# A minibinder against a VRR-NUC domain protein

The target was a VRR-NUC domain-containing protein from Alphaproteobacteria. Its binding site combined a helical face, an exposed strand and neighbouring loops, offering both nonpolar and charged side chains.

Target sequence: MLKLRPELAASTAARKARSKGSPEDRLHRAVASYLSLALHDDECLWWHCPNGEYRSPKTAAKLKAFGVRPGVPDICLILPGGTAGFIELKAEKGVLSPTQKAFSLRSNSIGAKWAVCRSLEEVAITLNNWGVPLHATLFNNQICKRLA

The starting design was a minibinder of 94 residues: EEEDGEPEMILTLNFPRATRRNRPAAARAIRPSLRALRRIARFERRRGRGPRRTRRAVRAAIRLLESGVEPPPRLEVPLFGYSEEDVEEAITPD

Folding the sequences together gives this model.
């Protein structure tokens, strides 16, 4: 007679079906919404440089031939007066890659503005420091008082 | 229950003064603010119970901007009971 083994209680790890991506993805979405609210195109133009998405080897080779550059920040800007600005978005514990560090050094040496930001508050402070007019704030009351 | 102090978070919106020459641009400046306020109102509904003062302030701001009356150059909307994460979620499209 075959002896039945006790059924192993399989612990199916609870799937966190948040599906909304990493903390950096959430920050990026919030920043894009904030910039769309707070910036006027004729004062400060901005766009997202899509980095880090999967690409087939054929597509990757094509983009390299077209001059894609690793380490370009998530947010690129034309600031008042025409100066280039760059904002790298990172989660609280995120670190800069070697190519991101190299880009920051080169862009700063040329006279562009570059920053890493980890929150909407840091983005707003950074843009204010760069002389960008902000048409909306969604931040701490004490921060608003300082920026005014 | 009324709150006596200042809210932790404030949505401050700035509008250009409407003139004869810039009226269409001034009208277009309202749209991003309405979009953001409507997202915040939706967020309030999704999370259920929020401070009544916040819900009232958001609704009043929406009504003001929809009215066709020139908004004040600076409109402050208090967000009582909002954390930084609440703000990020509220203004993000679904």
């Amino acid at each position: 007679m075959l002896k039945l083994r006790p059924e192993l209680a399989a612990s199916t790890a609870a799937r966190k079906a948040r599906s909304k991506g990493s903390p950096e993805d959430r920050l990026h979405r919030a920043v894009a919404s904030y910039l769309s609210l707070a910036l006027h195109d004729d004062e400060c133009l901005w766009w997202h440089c899509p980095n880090g998405e999967y690409r087939s080897p054929k597509t990757a080779a094509k983009l390299k031939a077209f001059g894609v550059r690793p380490g370009v920040p998530d947010i690129c800007l034309i600031l008042p007066g025409g100066t280039a600005g760059f904002i790298e978005l990172k989660a609280e514990k995120g670190v800069l890659s070697p190519t991101q560090k190299a880009f920051s050094l080169r862009s700063n040496s040329i006279g562009a503005k570059w920053a890493v930001c980890r929150s909407l508050e840091e983005v707003a402070i950074t843009l204010n420091n760069w002389g960008v007019p902000l048409h909306a704030t969604l931040f701490n009351n004490q921060i608003c008082k300082r920026l005014a | 229950e009324e709150e006596d102090g200042e809210p932790e978070m404030i949505l401050t919106l700035n509008f250009p003064r409407a003139t004869r020459r810039n009226r269409p641009a001034a009208a277009r400046a309202i749209r991003p603010s309405l979009r953001a306020l409507r997202r915040i109102a939706r967020f309030e509904r999704r999370r259920g119970r929020g401070p009544r003062r916040t819900r009232r302030a958001v609704r009043a701001a929406i009504r003001l901007l929809e009215s066709g009356v020139e908004p004040p150059p600076r409109l402050e909307v208090p967000l009582f009971g909002y954390s930084e994460e609440d703000v990020e979620e509220a203004i993000t499209p679904d």

Its first strand paired with the target's strand, while its first and third helices lay against the surrounding surface. All structures and binding effects described here were computed, and none was measured. Every mutation was in the binder and was made on the best design so far, called the working design.

## Alanine 25 to arginine, glutamate 84 to lysine, valine 87 to isoleucine

Ala25, in the first helix, had no steady contact. In the third helix, Glu84 lay near the like-charged target Glu121, and Val87 packed against target Leu138. Per the model, these mutations probably raised affinity, and the mutant became the working design.

Arg25 formed salt bridges with target Asp42 and Glu43, Lys84 formed one with Glu121, and Ile87 still met Leu138. Better charge matching was a plausible cause, though no single mutation could be credited.

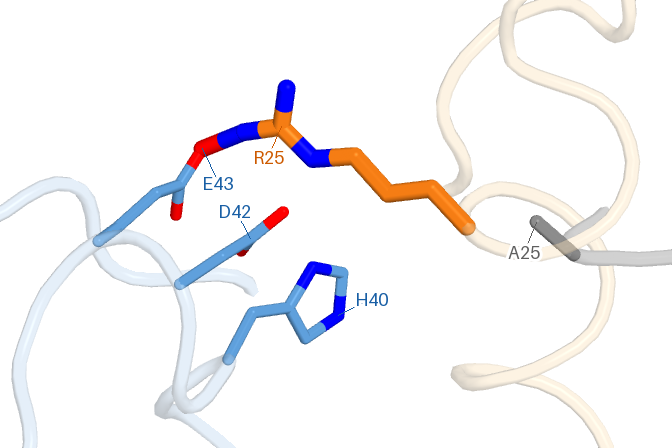
Alanine 25 to arginine near target His40, Asp42 and Glu43, with the old side chain gray, the new one orange and target residues blue. The close-ups each come from a single predicted structure, whose polar contacts are dashed; the description keeps to bonds found in a majority of the models.

## Methionine 9 to threonine, alanine 29 to tyrosine, arginine 39 to glutamine

Met9, in the first strand, rested on target Phe139 and Asn140. In the first helix, Ala29 grazed target His40 and Arg39 grazed target Ser33. According to the prediction, this mutant bound worse than the working design.

Tyr29 reached target His40 and His135 and hydrogen-bonded to Glu43, but Thr9 hardly met the target and Gln39 made no lasting contact. Binder Arg25 also lost its bridge to target Asp42. The losses may have outweighed the tyrosine's gains.

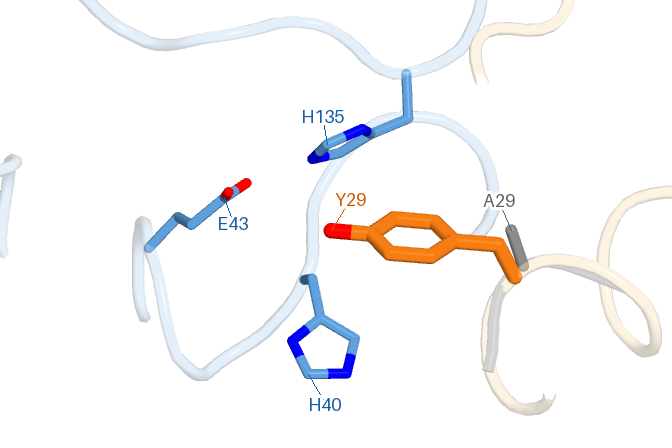
Alanine 29 to tyrosine, with target His40, Glu43 and His135.

## Isoleucine 87 to alanine

Ile87 packed against target Leu138. With alanine in its place, predicted binding was tighter, and the mutation was kept.

Ala87 still touched Leu138, while binder Arg39 gained a hydrogen bond to target Ser33 and binder Glu88 one to the backbone of target Leu120. The smaller side chain perhaps let the helix settle more comfortably.

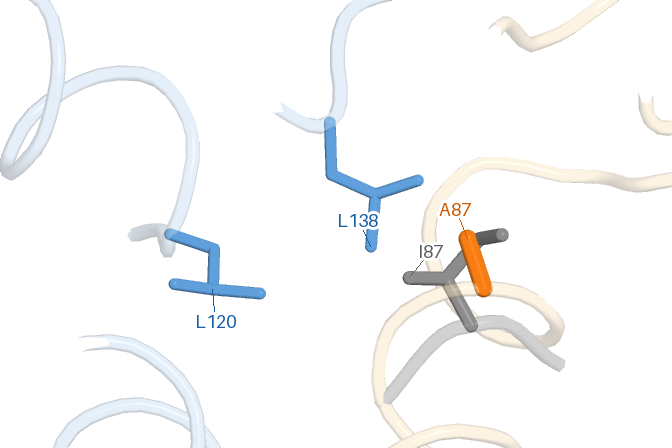
Isoleucine 87 to alanine, with target Leu120 and Leu138.

## Threonine 12 to aspartate

Thr12, in the first strand, paired backbone to backbone with target Thr137. Taken alone, this mutation was predicted to loosen binding greatly and was discarded.

No reliable bound arrangement emerged. Threonine's branched side chain favors strands, whereas aspartate suits them poorly, so the pairing may have been destabilized.

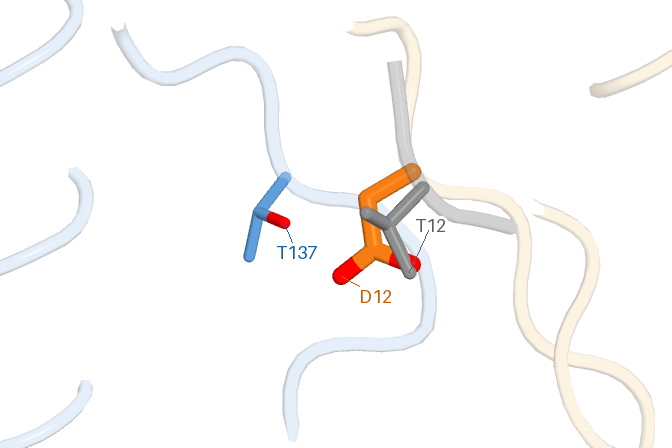
Threonine 12 to aspartate near target Thr137, with the mutant laid onto the earlier design's pose.

## Isoleucine 10 to leucine, arginine 28 to isoleucine, glutamate 88 to glutamine

Ile10 paired with the backbone of target Phe139 and packed against Asn141 and Cys144. Arg28, in the first helix, brushed target Asp42, and Glu88 both packed on and hydrogen-bonded to target Leu120. Per the model, the combination probably lowered affinity sharply.

The mutant could not be placed on the target with confidence. Three regions had changed together, leaving the cause unresolved.

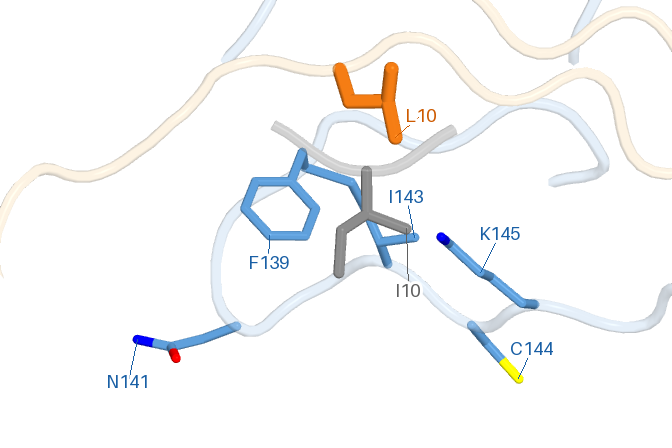
Isoleucine 10 to leucine, with target Phe139, Asn141, Ile143, Cys144 and Lys145.

## Lysine 84 to phenylalanine, alanine 87 to leucine, aspartate 94 to asparagine

Lys84 bridged to target Glu121, Ala87 touched target Leu138, and the terminal Asp94 skimmed target Arg29. According to the prediction, this mutant bound far worse than the working design.

Phe84 lay against target Glu121, Leu138 and Asn140, Leu87 stayed on Leu138, and Asn94 had no steady partner. The salt bridge was gone, as was binder Met9's packing on the target strand. Added bulk may have crowded the methionine out.

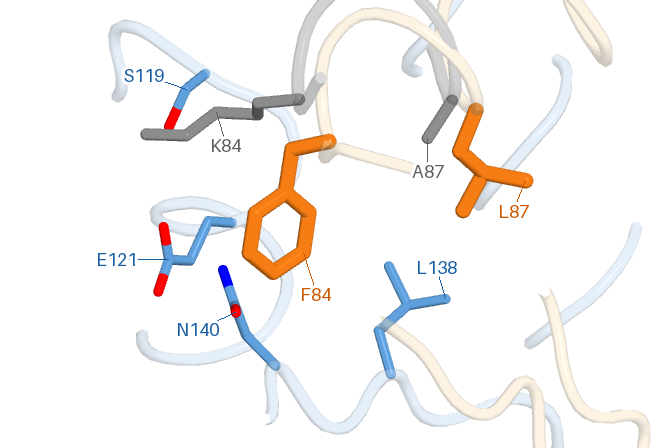
Lysine 84 to phenylalanine and alanine 87 to leucine, with target Ser119, Glu121, Leu138 and Asn140.

## Glutamate 6 to leucine, alanine 36 to threonine, lysine 84 to arginine

Glu6, in the opening loop, hydrogen-bonded to target Asn141. Ala36, in the first helix, packed on target Leu37, and Lys84 paired with target Glu121. For this combination, predicted binding was about unchanged, and the working design stood.

Leu6 only brushed Asn141, but Thr36 retained the packing and Arg84 the salt bridge. Either basic residue seemed able to serve at position 84, although offsetting effects could not be excluded.

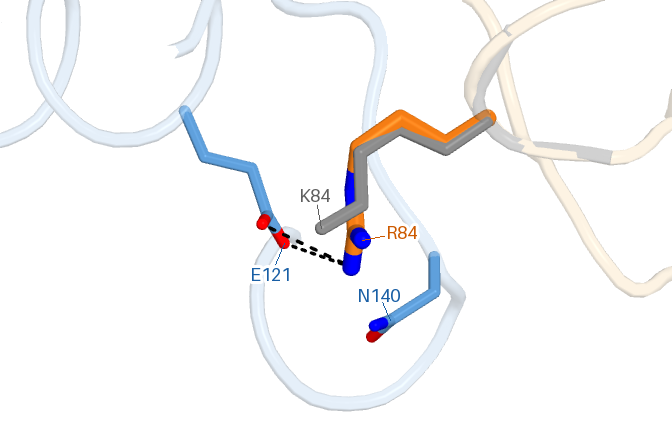
Lysine 84 to arginine near target Glu121 and Asn140, with the old binder laid onto the new pose.

## Threonine 12 to phenylalanine

Thr12 held the backbone pairing with target Thr137. On its own, the mutation was expected to weaken binding, and it was not kept.

Phe12 preserved the pairing and added packing on Thr137, but binder Ile10 lost target Cys144 and binder Glu88 lost its hydrogen bond to target Leu120. As with aspartate, the small branched threonine appeared to fit this strand better.

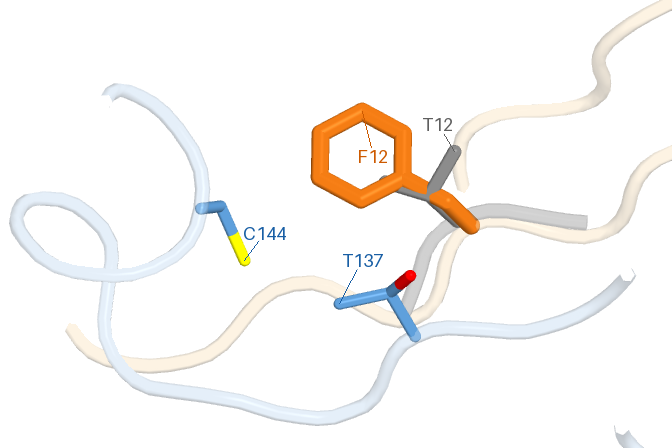
Threonine 12 to phenylalanine, with target Thr137 and Cys144.

## Asparagine 14 to threonine, isoleucine 91 to tyrosine, threonine 92 to glutamate

Asn14, in the first strand, hydrogen-bonded to the backbones of target Leu134 and His135 and packed on the histidine. Ile91, in the third helix, sat against target Tyr34, Leu120 and Leu138, its backbone bonded to target Ser33. Thr92, just beyond, touched target Arg29. Per the model, affinity probably fell steeply.

No trustworthy complex was obtained. Loss of the asparagine's amide or crowding by tyrosine could each have contributed.

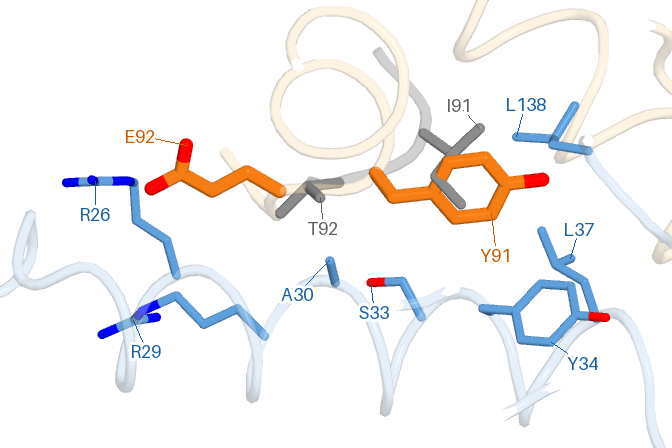
Isoleucine 91 to tyrosine and threonine 92 to glutamate, with target Arg26, Arg29, Ala30, Ser33, Tyr34, Leu37 and Leu138.

## Asparagine 14 to isoleucine

Asn14 linked the binder's strand to target Leu134 and His135. According to the prediction, the isoleucine mutant bound far worse than the working design.

Ile14 kept both backbone pairing and packing with His135, but the hydrogen bond to Leu134 disappeared. This suggested a need for asparagine's amide, which the earlier threonine also lacked.

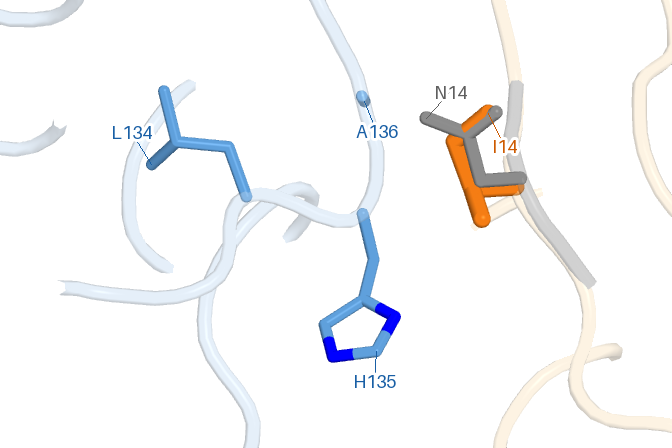
Asparagine 14 to isoleucine, with target Leu134, His135 and Ala136.

## Glutamate 6 to aspartate, glutamate 88 to phenylalanine, isoleucine 91 to tyrosine

Glu6 bonded to target Asn141 and Glu88 to the backbone of target Leu120, while Ile91 nestled among target Tyr34, Leu120 and Leu138. With these three mutations, modelled binding was much looser.

The shorter Asp6 scarcely reached Asn141. Phe88 met target Arg26, Leu27 and Ala30, and Tyr91 met target Ser33, Tyr34, Leu37 and Leu138. Both had left Leu120 and lost their hydrogen bonds, so the rings may have been too large to seat the helix as before.

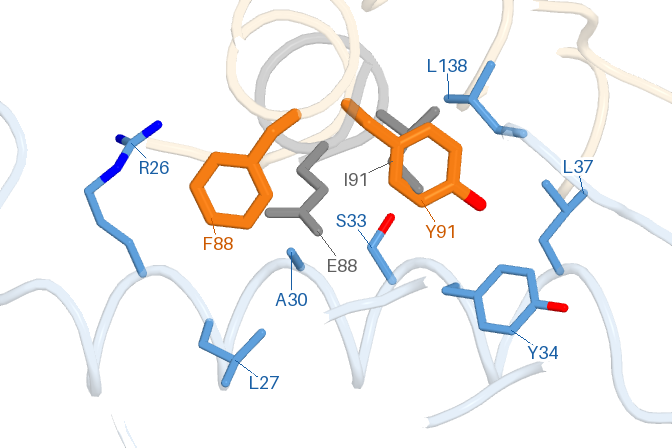
Isoleucine 91 to tyrosine and glutamate 88 to phenylalanine, with target Arg26, Leu27, Ala30, Ser33, Tyr34, Leu37 and Leu138.

## Serine 33 to glycine

The binder's Ser33, in the first helix, lightly touched target Leu37. Taken alone, the glycine mutant was predicted to bind less tightly than the working design.

Gly33 made the same faint contact, so the interface offered no explanation. Glycine's flexibility may have weakened the helix.

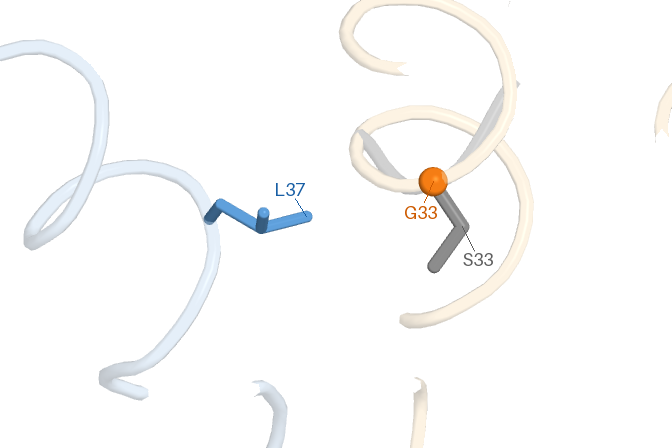
Serine 33 to glycine, with target Leu37.

## Isoleucine 10 to serine, lysine 84 to proline

Ile10 paired with target Phe139 and packed on Asn141 and Cys144, while Lys84 bridged to target Glu121. Per the model, the pair of mutations probably reduced affinity.

Ser10 retained only the backbone pairing, and Pro84 had no stable contact. Lost packing, lost charge pairing and proline's strain on a helix were all possible causes.

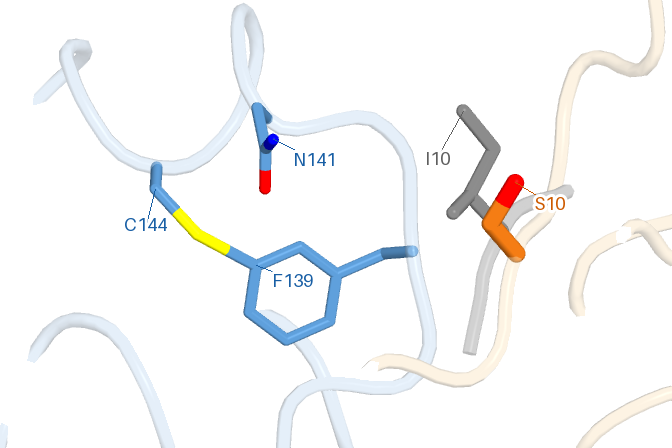
Isoleucine 10 to serine, with target Phe139, Asn141 and Cys144.

## Isoleucine 10 to serine

Here Ile10, with its packing on target Asn141 and Cys144, was changed by itself. According to the prediction, this mutant also bound worse than the working design.

Ser10 kept the backbone pairing and hydrogen-bonded to Asn141, but binder Glu6 lost its own bond to that residue and binder Met9 left target Leu138. Serine was thus sufficient for a predicted decline, probably because a hydroxyl could not replace isoleucine's packing.

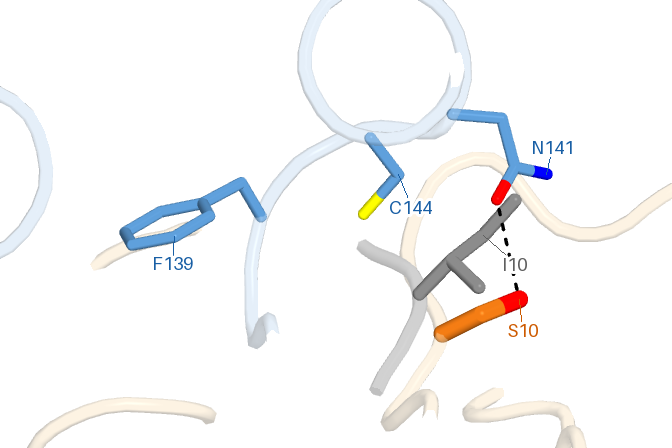
Isoleucine 10 to serine as a single mutation, with target Phe139, Asn141 and Cys144.

## Glutamate 6 to isoleucine, arginine 39 to histidine

Glu6 hydrogen-bonded to target Asn141, and Arg39 to target Ser33. As for this pair of mutations, predicted binding was looser than the working design's.

Neither new residue held a steady contact. Since an earlier mutant had lost the Glu6 bond without a net predicted cost, suspicion leaned toward the loss of arginine's reach, though that mutation was never isolated.

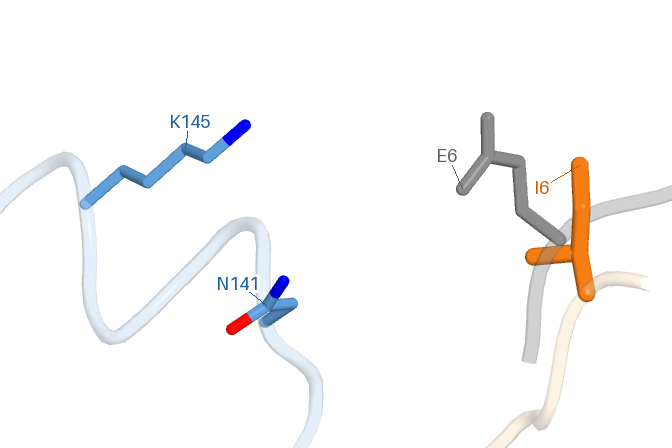
Glutamate 6 to isoleucine, with target Asn141 and Lys145.

## Methionine 9 to lysine, proline 32 to valine

Met9 lay across target Leu138, Phe139 and Asn140, and Pro32, in the first helix, packed on target Leu37. Going by the prediction, this mutant may well have bound more tightly, and it became the working design.

Lys9 took over the salt bridge to target Glu121 from binder Lys84, and Val32 stayed on Leu37. Binder Asn14, Phe15 and Arg25 gained contacts around target His135 and His40, although Arg25 lost Asp42 and binder Leu13 lost Leu37. The new charge pair, a more regular helix without proline, or both could have been responsible.

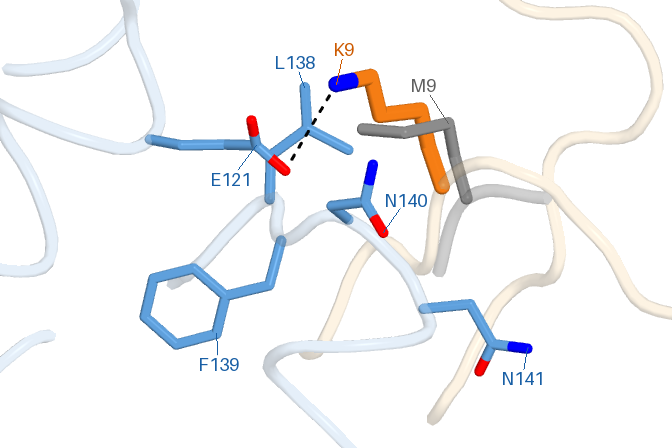
Methionine 9 to lysine, with target Glu121, Leu138, Phe139, Asn140 and Asn141.

## What the target wanted

The best design carried Lys9, Arg25, Val32, Lys84 and Ala87. It was predicted to bind far better than the starting design, through a confidently modelled interface.

Its sequence was: EEEDGEPEKILTLNFPRATRRNRPRAARAIRVSLRALRRIARFERRRGRGPRRTRRAVRAAIRLLESGVEPPPRLEVPLFGYSKEDAEEAITPD

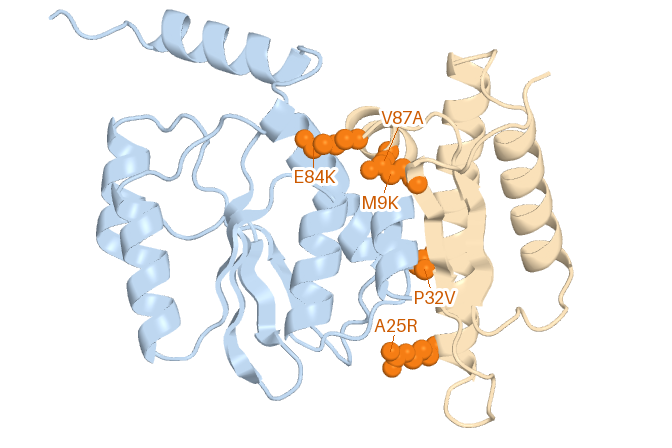
The whole final complex, with the target pale blue, the binder pale orange and side chains that differ from the start as orange spheres.

The predictions favored a binder strand paired with the target from His135 to Asn141, carrying nonpolar isoleucine at position 10, small branched threonine at 12 and asparagine's amide at 14. They also favored positive charge facing the target's acidic residues, with binder Arg25 toward Glu43 and binder Lys9 and Lys84 near Glu121, although these arrived only in combinations.

On the helices, the preferred design had compact side chains at 32 and 36 against target Leu37, a long Arg39 reaching target Ser33, and a small alanine at 87. Binder Glu88 and Ile91 packed around target Ala30 and Leu120.

The predictions argued against serine at 10, aspartate or phenylalanine at 12, isoleucine at 14 and glycine at 33. Less certainly, they disfavored aromatic rings at 84, 88 and 91, where added packing came with the loss of existing polar bonds.